# Swapping side chains on a minibinder for a GrpB family protein

A loop tyrosine stands out on the target, a bacterial GrpB family protein. It belongs to an aromatic patch, shared with two tryptophans, in a site otherwise rich in arginine and lysine. The binder is a 64-residue protein with three helices.

Target sequence: MSEISASDSSDDNPPVRIEPYDDRWPELFAEEAALISRTIGPWITGGIHHVGSTAVPGLAAKPVIDIMVGVADLESSRPCIERLKPLAYCYWPYRAEVMHWFCKPRPSNRTHHLHLVPTGSPRYLDVLAFRDHLRARPDARADYEALKRDLAARHPNDREAYTEGKTDLIGQLTEAARADGRGPVRRRD

Starting binder: MTEEELEAIIAMLADEYRENQPERFSDSMTIAEKARKFLYFAVDFFDDDPEIVSMIFRMIRRLQ

The two are predicted to dock like this:
């Protein structure tokens, strides 16, 4: 089912893929959370959370299920890397200072991302705050969707500009969710 | 993340795509065409991190 887009004819610069919200996304999360719980339960200290845009009902998103697991720390949770391999989680040292990050079933064909993040760390708290803000505030969600659509229209085949605009928007919403936030997303120059 | 660390990740990702999507890298493609196609997939892989994506696009520009 997730393999349908592999047949696109011209993919040197494919369009950004955003799908309408799919009511099946919470079910896909729940199924995967059960597998993860059985596999790395001893290392889970901060729950298993559906995060990212697919965790916000009604929000259009790239159809990749983002899952965050709270762990005690990165060093003690390192054994999870081998334990998750039978579930087809491929570890990548992406932002390894703040998380263990995985894609499934392969980097080239992803249906899930898994983030093992120290419970209570800044990333743990920010990821949940962003999700919770959009879940609780239909106006914030509508603003996020409208800006994503506008950015996509302005940058239909420019993935760098679209990614930067999306990240700026996420930073602004996260700051609004915190109410006293300081630390807007800074672009590299 | 340093550019050296990113380059190591990019090399691992390139091996993944060559092994699992070899049909996208035909012998008739130039080296530059193969590199551009691969780096576009890498941009998709790092979609949530504009700093990483900008580094990748600088790599694409160096392949000219």
């Amino acid at each position: 089912m997730s393999e349908i887009s592999a047949s696109d004819s011209s993919d040197d610069n494919p369009p950004v893929r955003i799908e309408p919200y799919d009511d099946r996304w919470p079910e896909l999360f729940a199924e995967e959370a059960a597998l993860i719980s059985r596999t790395i339960g001893p290392w889970i200290t901060g729950g298993i959370h559906h995060v990212g845009s697919t965790a916000v009902p009604g929000l259009a998103a790239k159809p990749v299920i983002d899952i965050m697991v709270g762990v005690a720390d990165l060093e003690s949770s390192r054994p999870c890397i081998e334990r998750l391999k039978p579930l087809a989680y491929c570890y990548w040292p992406y932002r390894a200072e703040v998380m263990h990050w995985f894609c499934k079933p392969r980097p080239s064909n992803r249906t899930h991302h898994l983030h093992l993040v120290p419970t209570g760390s800044p990333r743990y708290l920010d990821v949940l705050a962003f999700r919770d803000h959009l879940r609780a505030r239909p106006d914030a969600r509508a603003d996020y969707e409208a800006l994503k659509r506008d950015l996509a229209a302005r940058h239909p085949n420019d993935r760098e500009a679209y990614t930067e605009g999306k990240t700026d928007l996420i930073g602004q919403l996260t700051e609004a969710a915190r109410a006293d936030g300081r630390g807007p997303v800074r672009r590299r120059d | 993340m340093t550019e050296e660390e990113l380059e190591a990740i990019i090399a691992m990702l390139a091996d993944e795509y060559r092994e699992n999507q070899p049909e996208r890298f035909s012998d008739s493609m130039t080296i530059a065409e193969k590199a551009r196609k691969f780096l576009y997939f890498a941009v998709d892989f790092f979609d949530d991190d504009p700093e990483i994506v900008s580094m990748i696009f600088r790599m694409i520009r160096r392949l000219q």

All structures and outcomes here are computed, not measured in an experiment. Each step makes one or two swaps in the parent sequence, meaning the best design so far, and is judged against it.

## Helix 1 and the loop after it

The first step puts leucine in place of the binder's Ile9, which rests against target Trp92 and Pro93. Scoring this swap suggests better binding. Leucine keeps both partners and also reaches target Tyr94, probably because branching farther from the backbone suits this patch. The binder's polar links to target Arg106 are lost, but Leu9 is carried forward.

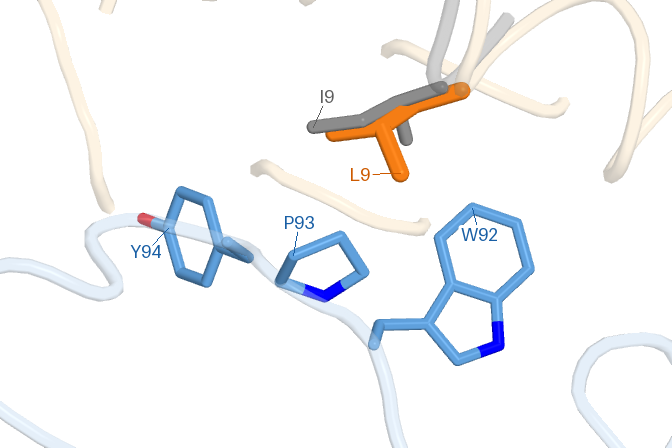
Leucine (orange) in place of Ile9 (gray), with target Trp92, Pro93 and Tyr94 in blue. These views use one predicted model apiece and draw its polar contacts as dashes; a bond that most other predictions lack is treated as absent in the text.

Next comes leucine in place of Ile10, a binder residue with no lasting target contact. Predicted binding holds steady. Leucine finds no partner either. The binder shifts, its Ile52 meeting target Tyr94 as its Met1 lets go, and these changes may cancel. The parent sequence stays.

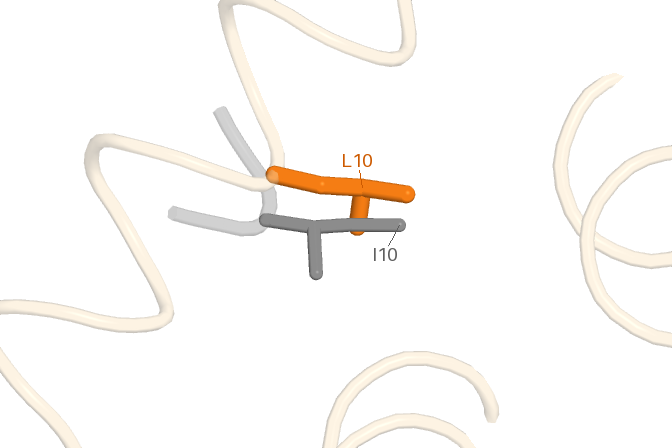
Leucine in place of Ile10, with no target residue near enough to show.

In the following loop, asparagine goes in place of Gln21, which lies against target Ser108 and hydrogen-bonds to its backbone. What this does, in the model, is leave binding as it was. The shorter amide only grazes the serine, though new binder links to target Asp11 may compensate. The swap is not kept.

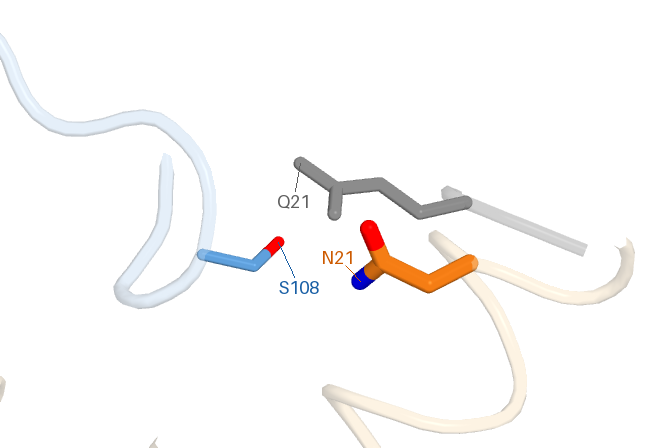
Asparagine in place of Gln21, beside target Ser108.

## The aromatic patch and its rim

On helix 3, tryptophan goes in place of Glu51, which forms a salt bridge with target Arg95. With this swap, the binder is predicted to hold the target about as firmly. The indole makes no stable contact, while binder links to target Arg106 return. The bridge seems dispensable or its loss offset, and the parent sequence is unchanged.

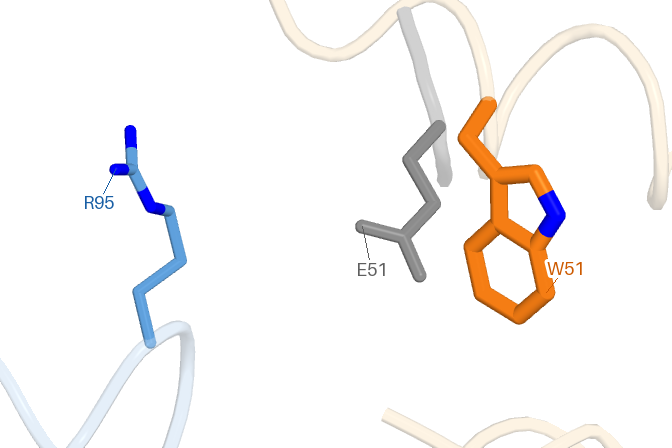
Tryptophan in place of Glu51, near target Arg95.

On helix 2, leucine goes in place of Phe45, whose ring sits among target Trp92, Trp101, Cys103 and Pro107. In short, predicted binding is far better. Leucine lies against target Trp101 and Arg110, and the binder resettles, with its Met1 reaching target Arg95 and Glu97, though hydrogen bonds to target Ser108 go. A smaller hydrophobic side chain plausibly lets the whole binder seat more comfortably. Leu45 joins the parent sequence.

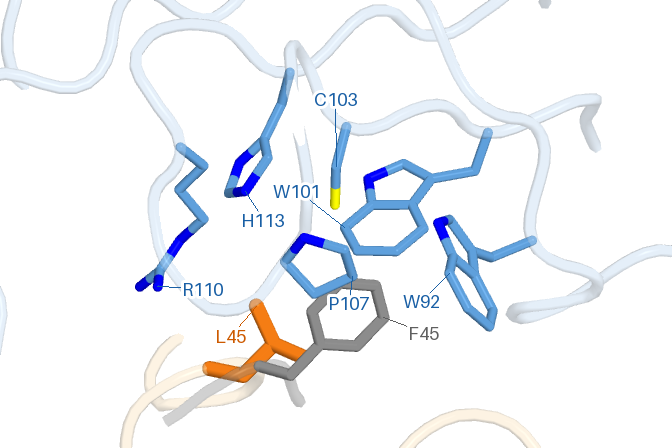
Leucine in place of Phe45, among target Trp92, Trp101, Cys103, Pro107, Arg110 and His113.

The next step pairs arginine in place of Phe46 with isoleucine in place of Asp48. The phenylalanine, ending helix 2, touches target Tyr94 and Trp101; the loop aspartate hydrogen-bonds to target Tyr144 and pairs with target Lys166. Scoring the pair suggests much poorer binding. No reliable placement emerges, so new contacts are unknown. Adding charge to the aromatic patch, removing the aspartate's polar links, or both could be responsible. Neither swap is kept.

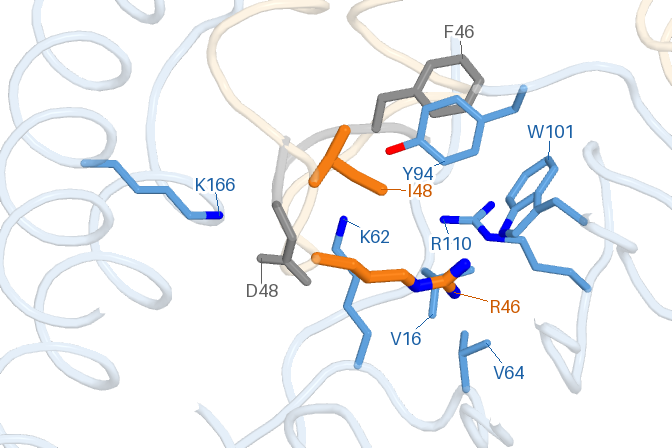
Arginine in place of Phe46 and isoleucine in place of Asp48, laid onto the parent's pose near target Lys62, Tyr94, Trp101 and Lys166.

## Along helix 1

Phenylalanine goes in place of Met12, which leans on target Trp92 and Pro93. Predicted binding deteriorates against the parent sequence. The ring only brushes the tryptophan and loses the proline, suggesting that flexible methionine follows this surface better than a rigid ring. The binder keeps Met12.

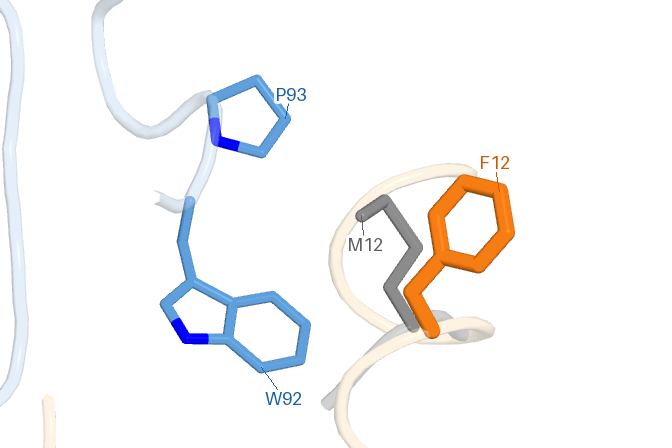
Phenylalanine in place of Met12, beside target Trp92 and Pro93.

Leucine in place of Ile10 returns, now with valine in place of Asp15. Neither original residue has a steady partner on the target. What the pair does is boost predicted binding. The new residues also stay clear of the target; elsewhere, binder Leu45 gains target Pro107 and binder Met12 loses target Trp92. These contacts do not explain the gain. Leu10 alone is neutral in an earlier parent, but Val15 is never tried alone, so the credit stays with the pair. Both are carried forward.

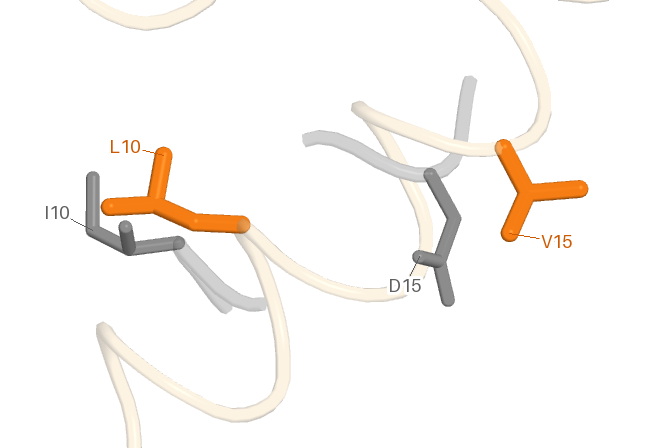
Leucine in place of Ile10 and valine in place of Asp15, with no target residue near enough to show.

## The amino terminus and helix 2

This step puts phenylalanine in place of Met1 and tyrosine in place of Asp44. The methionine touches target Tyr94 and Arg95 and makes a backbone hydrogen bond to target Glu97. The aspartate forms salt bridges with target Lys62, Arg110 and Arg159. With both swaps, the binder is expected to hold less firmly. Phenylalanine preserves the methionine's contacts, while tyrosine lies against target Val16 and Lys62, keeping a backbone hydrogen bond but no salt bridge. Lost charge pairing is a plausible cause, though neither swap is isolated. Both are dropped.

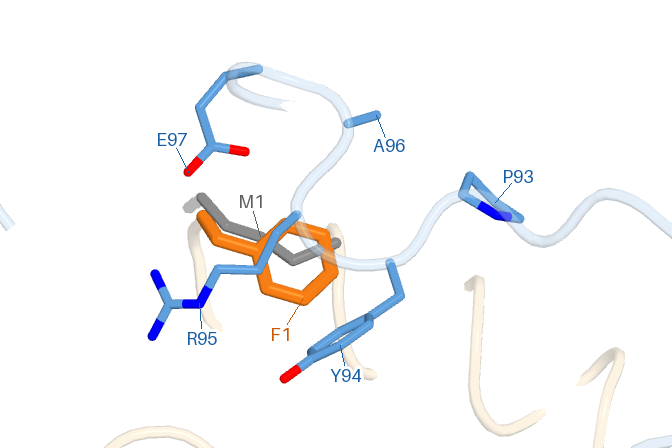
Phenylalanine in place of Met1, near target Tyr94, Arg95 and Glu97.

Tyrosine in place of Met1 comes next, together with aspartate in place of Leu45. The methionine has the same partners as before, and the leucine nestles against target Trp101, Pro107 and Arg110. Put briefly, the prediction is far worse. The model finds no dependable bound arrangement. Burying a carboxylate in a largely hydrophobic spot would be costly, but the tyrosine may contribute too. The parent sequence stands.

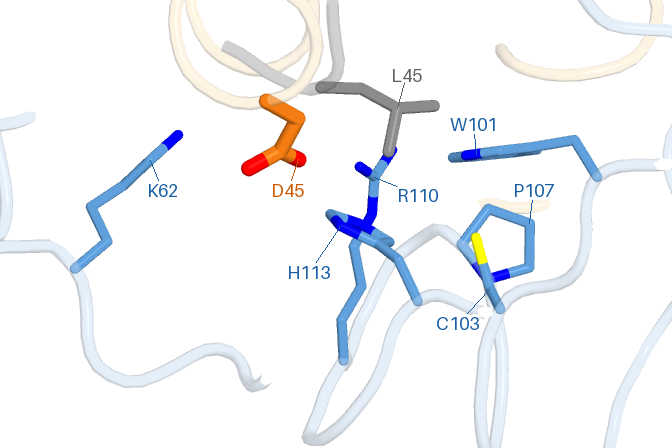
Aspartate in place of Leu45, among target Trp101, Cys103, Pro107 and Arg110.

## Helix 3

Threonine goes in place of Val53, which touches target Thr163. Scoring the swap suggests essentially unchanged binding. The new side chain, similar in shape but more polar, hardly reaches that partner, so the contact probably contributes little. The binder keeps Val53.

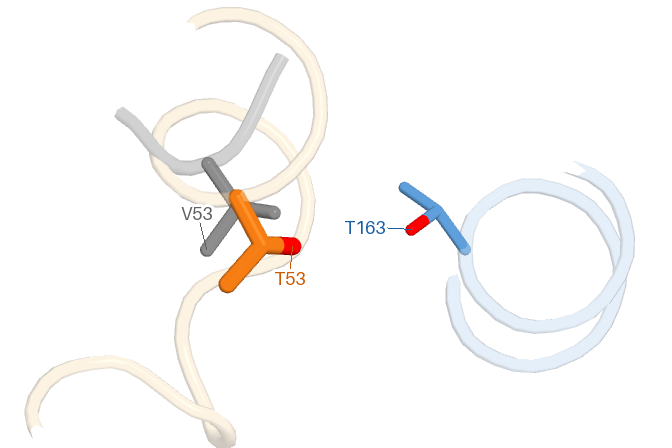
Threonine in place of Val53, beside target Thr163.

A turn farther on, tyrosine goes in place of Phe57, which lies across target Arg159 and Glu160. Computed binding stays level with the parent sequence. The ring keeps both partners, and its added hydroxyl appears to offer nothing useful. The swap is not adopted.

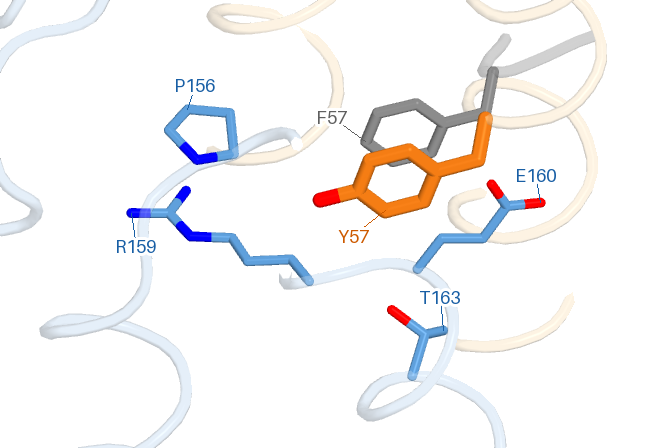
Tyrosine in place of Phe57, near target Pro156, Arg159, Glu160 and Thr163.

## Helices 2 and 3 and their connecting loop

In the loop, leucine goes in place of Asp49, which touches and hydrogen-bonds to target Tyr94 and forms a salt bridge with target Arg95. What this single swap does is sharply reduce predicted binding. The binder no longer has a trustworthy placement. Leucine can supply neither the hydrogen bond nor the charge, which likely explains the loss, although the aspartate may also shape the loop. Asp49 stays.

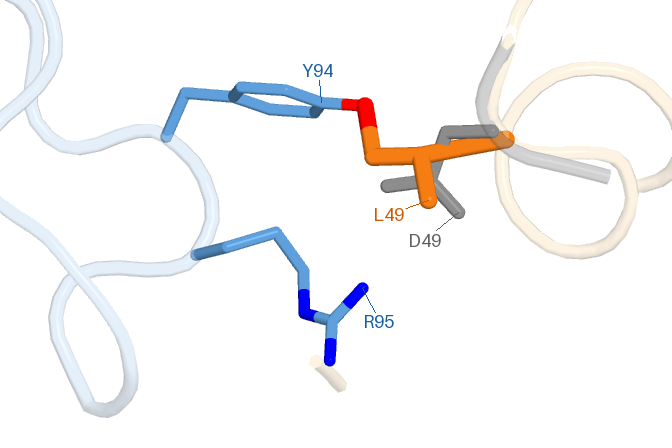
Leucine in place of Asp49, beside target Tyr94 and Arg95.

Valine then goes in place of Phe46, the binder ring against target Tyr94 and Trp101. With valine, the modelled binder holds the target less firmly. Both partners remain, and a backbone hydrogen bond to the tyrosine appears, but the small side chain probably fills the space less well. The binder's Asp47 also loses its salt bridge to target Lys62. Phenylalanine is retained.

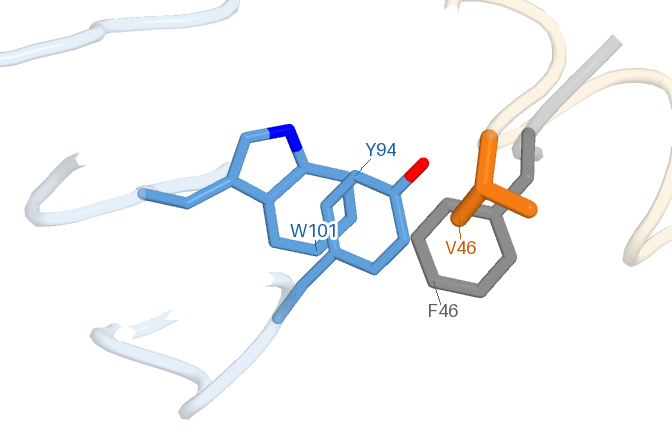
Valine in place of Phe46, beside target Tyr94 and Trp101.

Another step combines phenylalanine in place of Tyr40 with leucine in place of Phe57. The former residue, on helix 2, touches target Asp12 and Asn13; the latter, on helix 3, touches target Arg159 and Glu160. In a word, the prediction is neutral. Binder Phe40 now meets target Arg159, while binder Leu57 only skims target Glu160. These positions may be tolerant, or the changes may offset each other. Neither is kept.

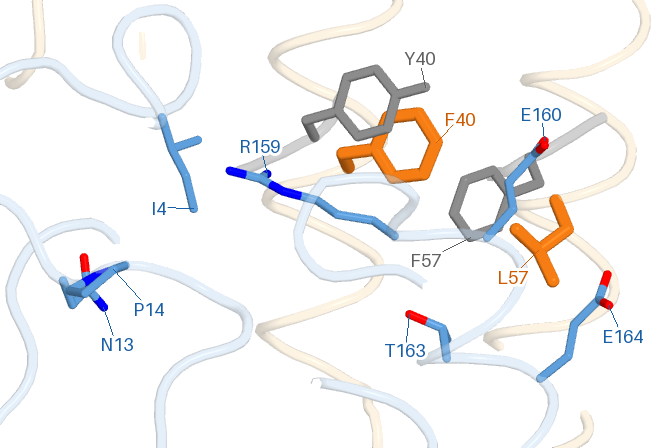
Phenylalanine in place of Tyr40 and leucine in place of Phe57, near target Asn13, Pro14, Arg159 and Glu160.

## The whole interface

The best design carries Leu9, Leu10, Val15 and Leu45. It is predicted to bind far better than the start, and its interface is modelled with confidence.

Best design: MTEEELEALLAMLAVEYRENQPERFSDSMTIAEKARKFLYFAVDLFDDDPEIVSMIFRMIRRLQ

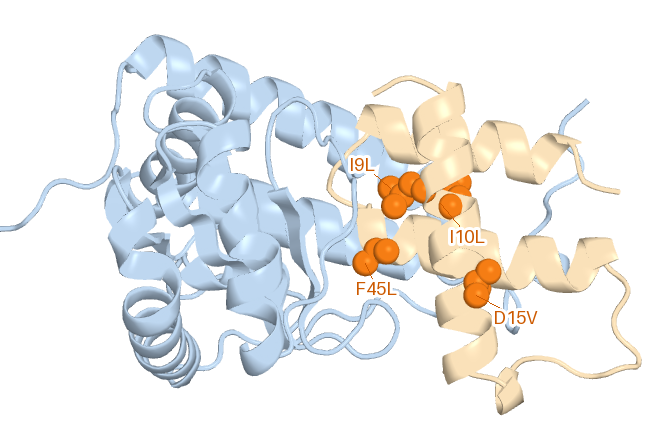
The final complex, with the target pale blue, the binder pale orange and side chains that differ from the start as orange spheres.

The predictions favor hydrophobic side chains sized to the target's aromatic patch. On the binder, that means leucine at 9, flexible methionine at 12, leucine rather than phenylalanine at 45, and phenylalanine rather than valine at 46. They also favor the Leu10 and Val15 pair, for no evident contact reason.

Around that patch, they favor binder aspartates facing the target's basic residues, most clearly at 49 and, on evidence from paired swaps only, at 44 and 48. Binder positions 21, 40, 51, 53 and 57 tolerate the swaps tried without benefit. The predictions argue against trading those aspartates for hydrophobic or aromatic side chains and, more tentatively, against placing charge at 45 or 46.